Fitting a nanobody to a helical face of a Legionella DUF2188 protein

The site on this DUF2188 domain-containing protein from Legionella israelensis is a helix flanked by strands. Alanines and leucines lie beside an aspartate and an arginine, so a binder has to cover nonpolar surface while accommodating both kinds of charge.

The target sequence: MKGKCYSKINDLKKEKRMEAYHVFPHETKGWEVRKTNAREASGYFKTKQAAIDSARALSQAEGIELFIHDRKNKIDEKR

The starting nanobody, numbered sequentially rather than by an antibody scheme: QVQLVESGGGLVQAGGSLRLSCAASESISSFAAMGWFRQAPGPEREFVATIISEGGLTYYRNSVKGRFTISRDNAKNTVYLQMNNMKPEDTAVYYCAALEYGGGVYRGRYDYWGQGTQVTVSS

Backbone model:
């Protein structure tokens, strides 16, 4: 079966942003958990796994998606 | 088998306070997170508060921020929800839940749940 299927139209028309939690590496603080468009990180964690576990708790509590990014400067297309 | 048992529910007048307890059959430090959820008649269960085991960071539904406080006592294997300045909208069955470490990003919900405790706020 296919995984997720997103409409291409969302990329070409006005669309609501999809809220999610994101895990990013951080230059000095280890790993960052951040909600889409949040001004502040939800938290910083020394290890990737701690950040993932925390982000899972938040994403599942709010019923929104979670994305894990392995690289500094990796973009989830939030410009 | 993990068991979570809620207690402390009941009837309270608007503006009042209650404290819920959730006793776990295992060490609560072995979970990645524990939280409180609630369900009023009708729609789906909604998130109320969660506490992350690493660092003890806490997170709340916006409608309860400043009124509710989640906390834990690792020695007693118990998580608490202090509910202050309660409103009729807080009326619900409250559930304690726990999330395992090491789960993938594709799990849809917390892994373990209690039976629920009724909280009723009269006007």
């Amino acid at each position: 079966m296919k995984g997720k299927c997103y409409s291409k139209i969302n990329d070409l028309k006005k669309e609501k942003r999809m809220e999610a939690y994101h895990v990013f590496p951080h230059e000095t603080k280890g790993w960052e958990v951040r909600k889409t468009n949040a001004r502040e990180a939800s938290g910083y964690f020394k290890t990737k796994q701690a950040a993932i576990d925390s982000a899972r708790a938040l994403s599942q509590a709010e019923g929104i998606e979670l994305f894990i990014h392995d690289r500094k400067n990796k973009i989830d297309e939030k410009r | 088998q993990v068991q979570l048992v809620e207690s402390g529910g009941g009837l309270v007048q608007a503006g009042g306070s209650l404290r819920l307890s959730c006793a776990a059959s295992e060490s609560i430090s072995s979970f990645a997170a524990m939280g409180w959820f609630r369900q009023a008649p009708g729609p789906e269960r909604e998130f109320v508060a969660t506490i992350i085991s690493e660092g003890g960071l806490t997170y709340y539904r916006n409608s309860v921020k400043g009124r509710f406080t989640i906390s834990r006592d690792n020695a007693k294997n118990t998580v608490y929800l202090q509910m202050n300045n309660m409103k009729p909208e807080d009326t619900a069955v409250y559930y304690c839940a726990a999330l395992e470490y090491g789960g993938g990003v594709y799990r849809g919900r917390y892994d373990y749940w209690g039976q629920g405790t009724q909280v009723t706020v009269s006007s």

All structures and outcomes here come from computation, and no affinity has been measured. Each step is compared with the parent, the best design so far. Replacements are always in the binder.

We begin with p.Tyr59Val+p.Val105Thr. In CDR2, Tyr59 lies against target Ser42 and Leu58 and hydrogen-bonds to the Ser42 backbone; in CDR3, Val105 contacts target Leu66 and Ile68. The variant should bind more tightly, and becomes the parent. Val59 keeps Leu58, while Thr105 only grazes target Gln60. Binder Phe47, Ile52 and Leu57 gain target Glu62, Leu58 and Ser42, respectively, so improved packing nearby may outweigh the losses.

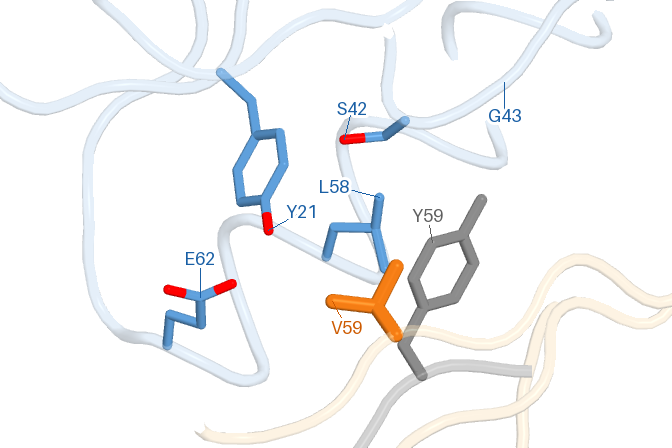
p.Tyr59Val, with the old side chain gray, the new one orange, and target residues including Ser42 and Leu58 blue. Throughout, dashed lines are the polar contacts of just the one model drawn; a bond that most other predictions lack is treated as absent in the text.

In p.Leu57Ser+p.Arg107Glu, the CDR2 leucine covers target Ser42, Gly43 and Phe45, while the CDR3 arginine has no lasting contact. Predicted binding drops sharply. No reliable pose emerges; lost nonpolar cover and the charge reversal are both plausible causes.

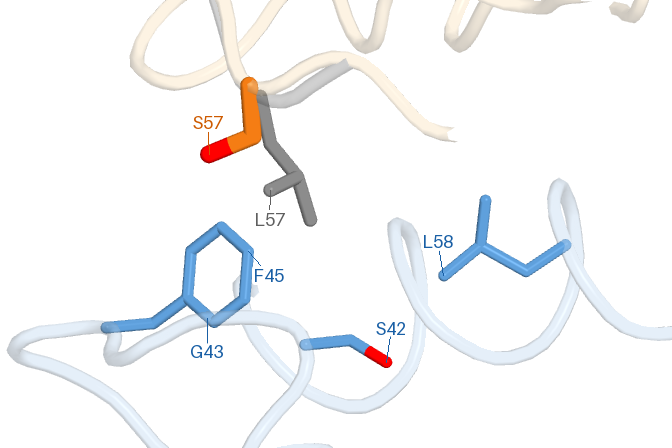
p.Leu57Ser overlaid on the parent's pose, near target Ser42, Gly43 and Phe45.

Next, p.Thr50Val changes a CDR2 residue that just brushes target Leu58. Introducing it raises the predicted affinity, and it is carried forward. Val50 now rests on Leu58. Trading a hydroxyl for a methyl at nearly constant size probably suits that nonpolar neighbour.

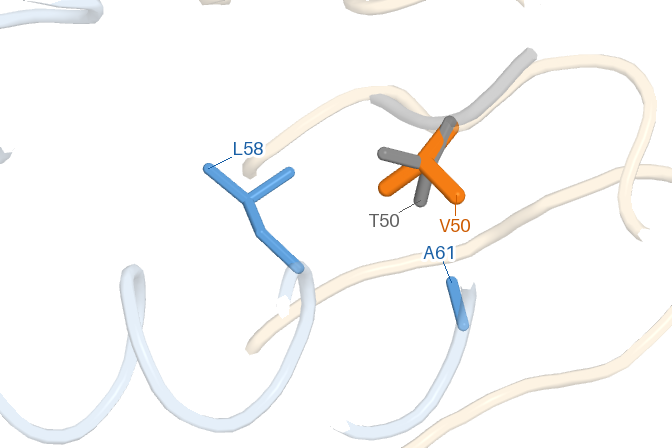
p.Thr50Val beside target Leu58 and Ala61.

With p.Val59Met+p.Tyr110Thr, we alter the valine on target Leu58 and a CDR3 tyrosine that lies over target Ala57, Gln60 and Ala61, hydrogen-bonding to the Ala57 backbone. The calculations strongly disfavor complex formation. The binder has no dependable placement. Threonine probably cannot cover what the ring did, though methionine may share the blame.

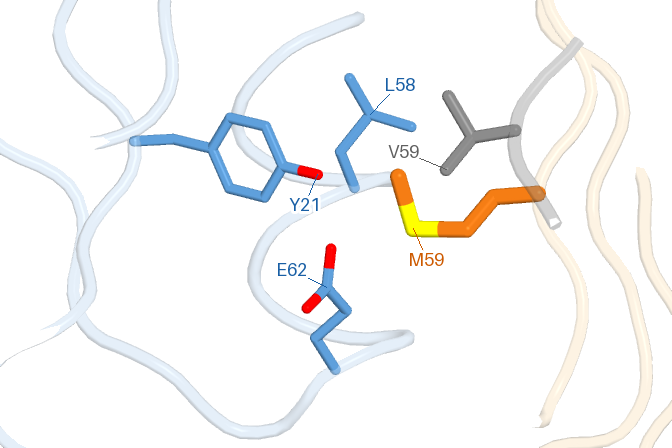
p.Val59Met near target Tyr21, Leu58 and Glu62.

The pair p.Ile52Arg+p.Leu99Asp involves CDR2 Ile52, on target Ser54 and Leu58, and CDR3 Leu99, on target Ala57. The modelled association is far weaker than the parent's. No convincing complex forms, perhaps because charged groups are costly to bury against largely nonpolar surface.

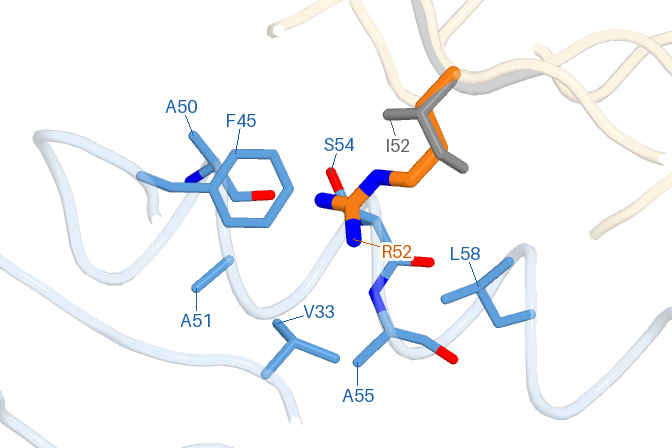
p.Ile52Arg superposed on the parent's pose, near target Phe45, Ser54 and Leu58.

In p.Leu57Ile+p.Gly104Asp, the leucine now contacts target Ser42 and Gly43, and the CDR3 glycine skims target Gln60. Binding is expected to be about unchanged, so the parent stays. Ile57 meets target Phe45 instead, Asp104 remains peripheral, and the backbone of binder Glu100 hydrogen-bonds to target Arg56. One nonpolar contact seems to substitute for another.

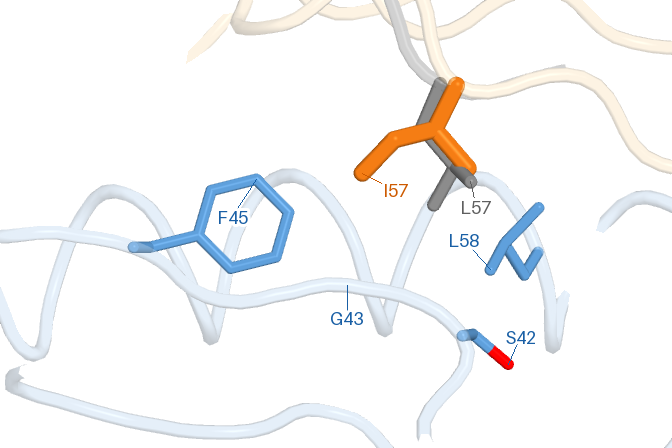
p.Leu57Ile with target Ser42, Gly43 and Phe45.

Then p.Ile52Leu+p.Leu99Arg revisits the residues on target Ser54 and Leu58 and on Ala57. This variant should bind much less tightly. Leu52 keeps the same partners, while Arg99 presses against target Arg56 and Ala57. Repulsion between the arginines is a likely cause, although the change of shape at 52 could contribute.

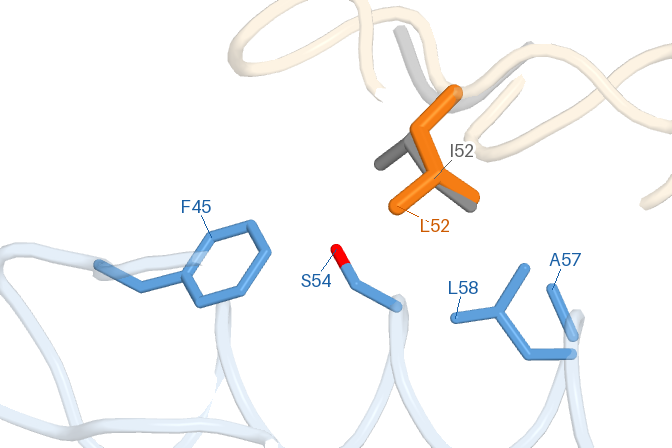
p.Ile52Leu with target Ser54, Ala57 and Leu58.

The single replacement p.Tyr110Glu changes the ring spanning target Ala57, Gln60 and Ala61. Predicted binding falls steeply. The model finds no trustworthy pose, and here the loss belongs to position 110. A carboxylate is presumably a poor cover for exposed alanine methyl groups.

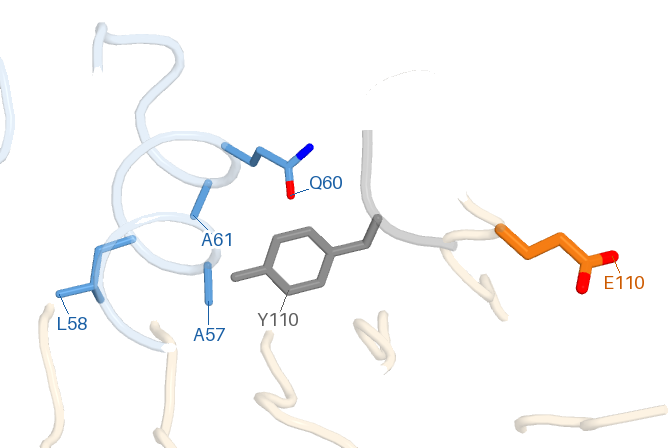
p.Tyr110Glu laid onto the parent's pose, by target Ala57, Gln60 and Ala61.

In p.Val59Pro+p.Gly102Asp, the valine sits on target Leu58 and the CDR3 glycine lightly touches target Asp53 and Arg56. Introducing the pair lowers the computed affinity. Pro59 retains Leu58, but binder Val50 loses it, and Asp102 only brushes Arg56. Proline may distort its strand, or the new acid may be unwelcome near Asp53.

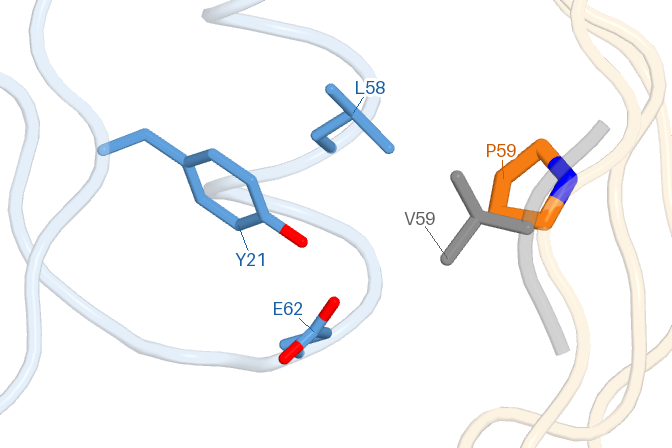
p.Val59Pro near target Tyr21, Leu58 and Glu62.

The step p.Gly103Trp+p.Tyr110Phe changes a CDR3 glycine at the edge of target Arg56 and the tyrosine bonded to the target's Ala57 backbone. The calculations are roughly neutral on complex formation, and the parent is kept. Trp103 leans on Arg56, while Phe110 holds target Gln60 and Ala61 without the hydrogen bond, and binder Val50 leaves Leu58. The ring may matter more than its hydroxyl, unless tryptophan is compensating.

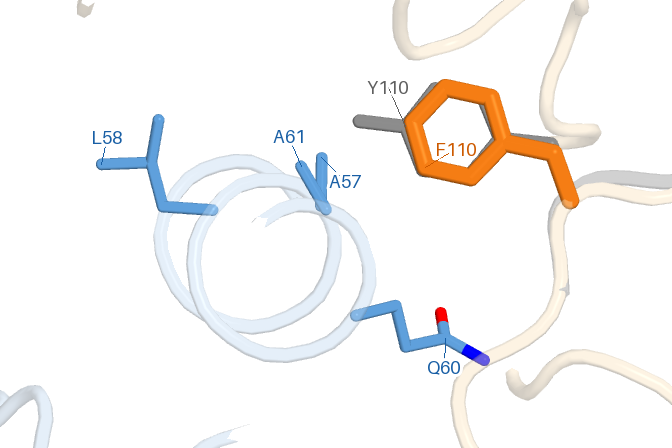
p.Tyr110Phe with target Ala57, Gln60 and Ala61.

Next comes p.Leu57Ser+p.Gly103Leu, at the leucine on target Ser42 and Gly43 and the glycine beside Arg56. The predicted interaction is much weaker than in the parent. Ser57 hardly reaches the target strand, and Leu103 finds no steady partner. Both Ser57 variants fare badly, suggesting a need for nonpolar bulk there, though neither isolates it.

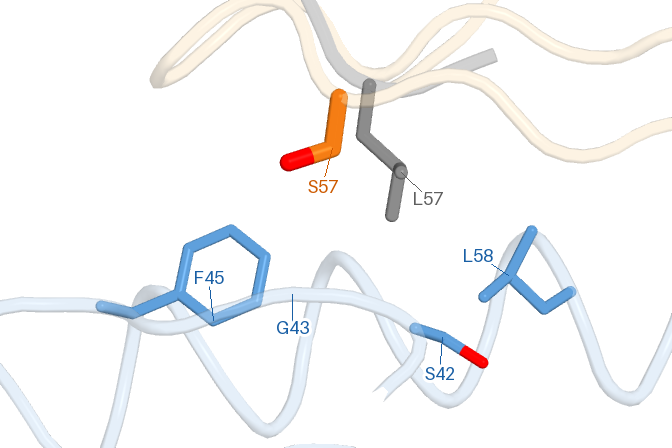
p.Leu57Ser against target Ser42, Gly43 and Phe45.

In p.Leu99Ile+p.Arg109Pro, both in CDR3, the leucine contacts target Ala57 and the arginine grazes target Gln60. I expect stronger binding from the model, and this becomes the parent. The pose shifts: Ile99 spans target Asp53, Arg56 and Ala57, and the Pro109 backbone accepts a hydrogen bond from Arg56. Binder Ala32 gains Asp53, and binder Glu54 reaches target Phe45 and the Lys46 backbone, while the Val50 contact with Leu58 is among those lost. Branching at 99, a stiffer loop, or removing a positive charge near Arg56 could each help.

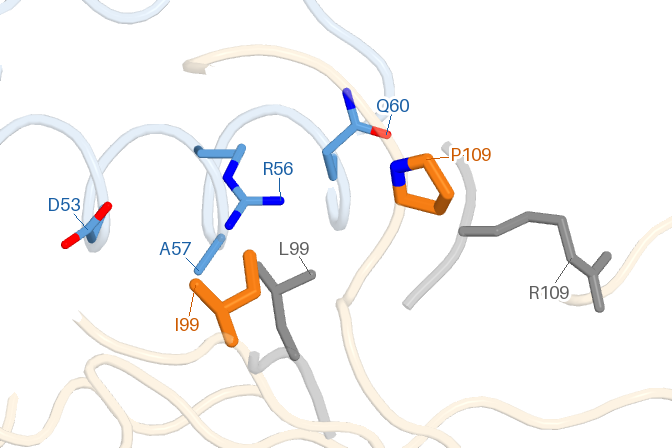
p.Leu99Ile+p.Arg109Pro with target Asp53, Arg56, Ala57 and Gln60.

With p.Tyr101Arg+p.Gly104Asn, the CDR3 tyrosine rests on target Ala50 and the glycine has no stable contact. The variant should bind about as well as the parent, which remains. Arg101 merely skims target Asp53 and Asn104 stays unengaged, so these positions appear tolerant.

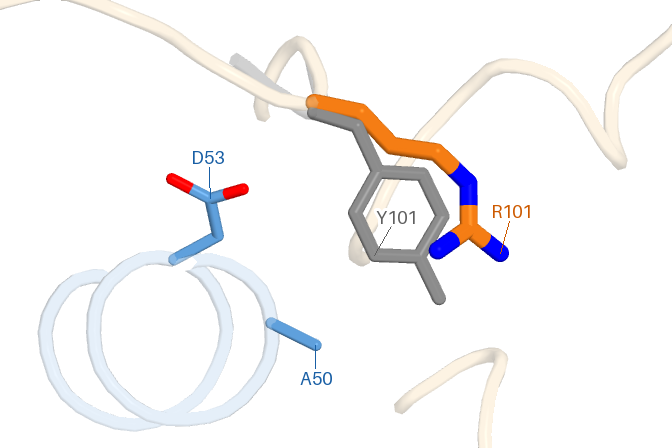
p.Tyr101Arg near target Ala50 and Asp53.

The pair p.Ala32Gly+p.Asp111Pro alters the CDR1 alanine against target Asp53 and the CDR3 aspartate that forms a salt bridge with target Arg56. Computed binding goes down heavily. No credible pose remains. Proline cannot make the salt bridge and glycine removes a contacting methyl, and either might also unsettle its loop.

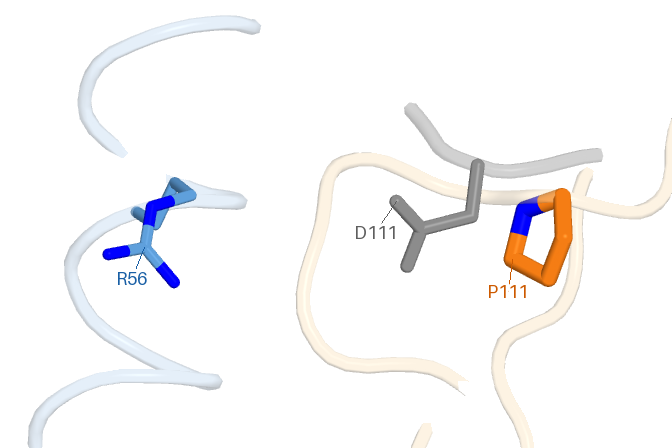
p.Asp111Pro beside target Arg56.

Then p.Ile52Val shortens a side chain now touching target Phe45, Ser54 and Leu58. Introducing it reduces the predicted affinity. Val52 keeps Phe45 and Leu58 but loses Ser54, suggesting that isoleucine's extra carbon helps fill the space between strand and helix.

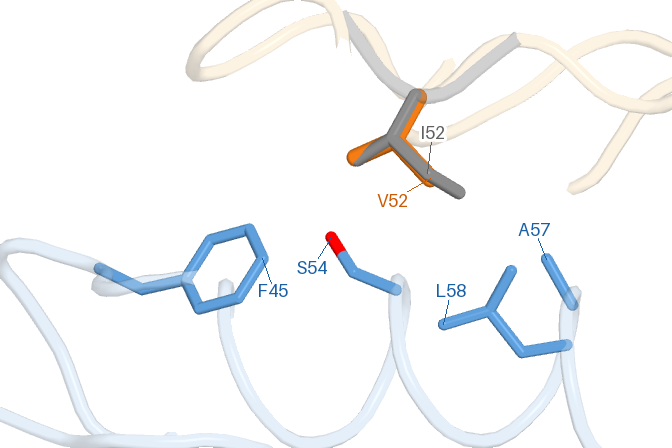
p.Ile52Val among target Phe45, Ser54 and Leu58.

In p.Tyr101Asp+p.Tyr110Val, the first tyrosine contacts target Ala50, and the second lies on target Ala57 and Gln60 with its hydrogen bond intact. The calculations weigh heavily against complex formation. The pose is uncertain. As with threonine and glutamate, losing the ring at 110 is a likely cause, though Asp101 might also repel target Asp53.

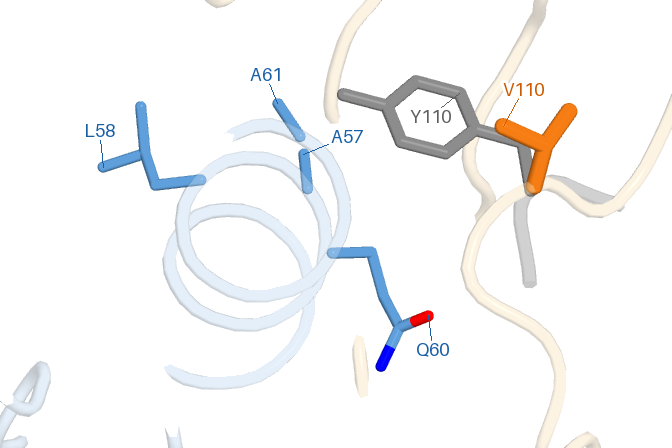
p.Tyr110Val placed on the parent's pose, near target Ala57, Gln60 and Ala61.

The step p.Ala32Gly+p.Ile99Arg changes the alanine on target Asp53 and the isoleucine across Asp53, Arg56 and Ala57. The modelled association is far weaker than the parent's. The binder adopts a different pose, with Arg99 contacting target Gln49 and forming a salt bridge to Asp53, which Gly32 scarcely touches. That ion pair apparently cannot repay the packing lost at the two positions.

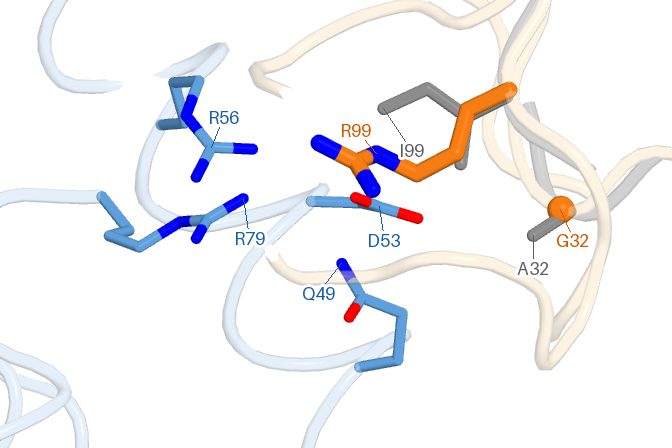
p.Ile99Arg+p.Ala32Gly, with the parent laid onto the new pose, near target Gln49, Asp53 and Arg56.

The best design carries p.Thr50Val+p.Tyr59Val+p.Leu99Ile+p.Val105Thr+p.Arg109Pro. It is predicted to bind far better than the start, with a confidently modelled interface.

Its sequence: QVQLVESGGGLVQAGGSLRLSCAASESISSFAAMGWFRQAPGPEREFVAVIISEGGLTVYRNSVKGRFTISRDNAKNTVYLQMNNMKPEDTAVYYCAAIEYGGGTYRGPYDYWGQGTQVTVSS

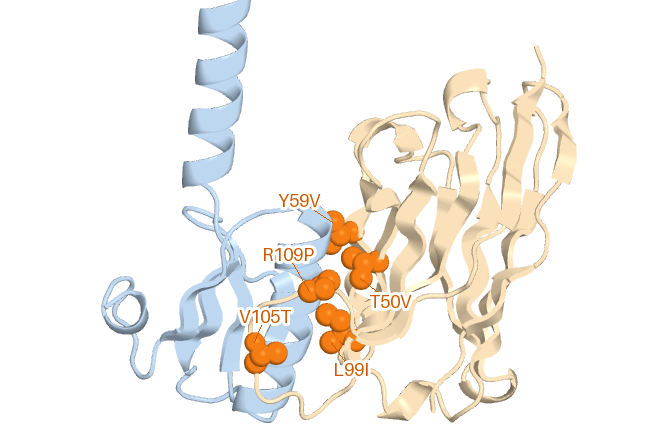
The final complex, with the target pale blue, the binder pale orange, and side chains that differ from the start as orange spheres.

The predictions favor nonpolar cover around target Phe45 and Leu58: isoleucine at binder position 52, leucine or isoleucine at 57, and valine at 59. Valine also wins over threonine at 50, although its direct contact later fades. Along the helix they favor an aliphatic residue at 99 and an aromatic ring at 110, over target Ala57 and Gln60. Binder Phe37 and Phe47 on target Ala61, and Tyr106 on target Ile52, Leu66 and Ile68, complete the packing but are untested.

In the favored design, target Arg56 is met by binder Asp111 and the backbone of Pro109, and target Asp53 by Ala32 and the backbone of Gly102. Positions 101 and 104 seem more forgiving. The predictions argue against shortening Ile52 or putting glutamate at 110 and, on evidence from paired replacements, against charge at 52 or 99, serine at 57, glycine at 32, proline at 111 and small side chains at 110.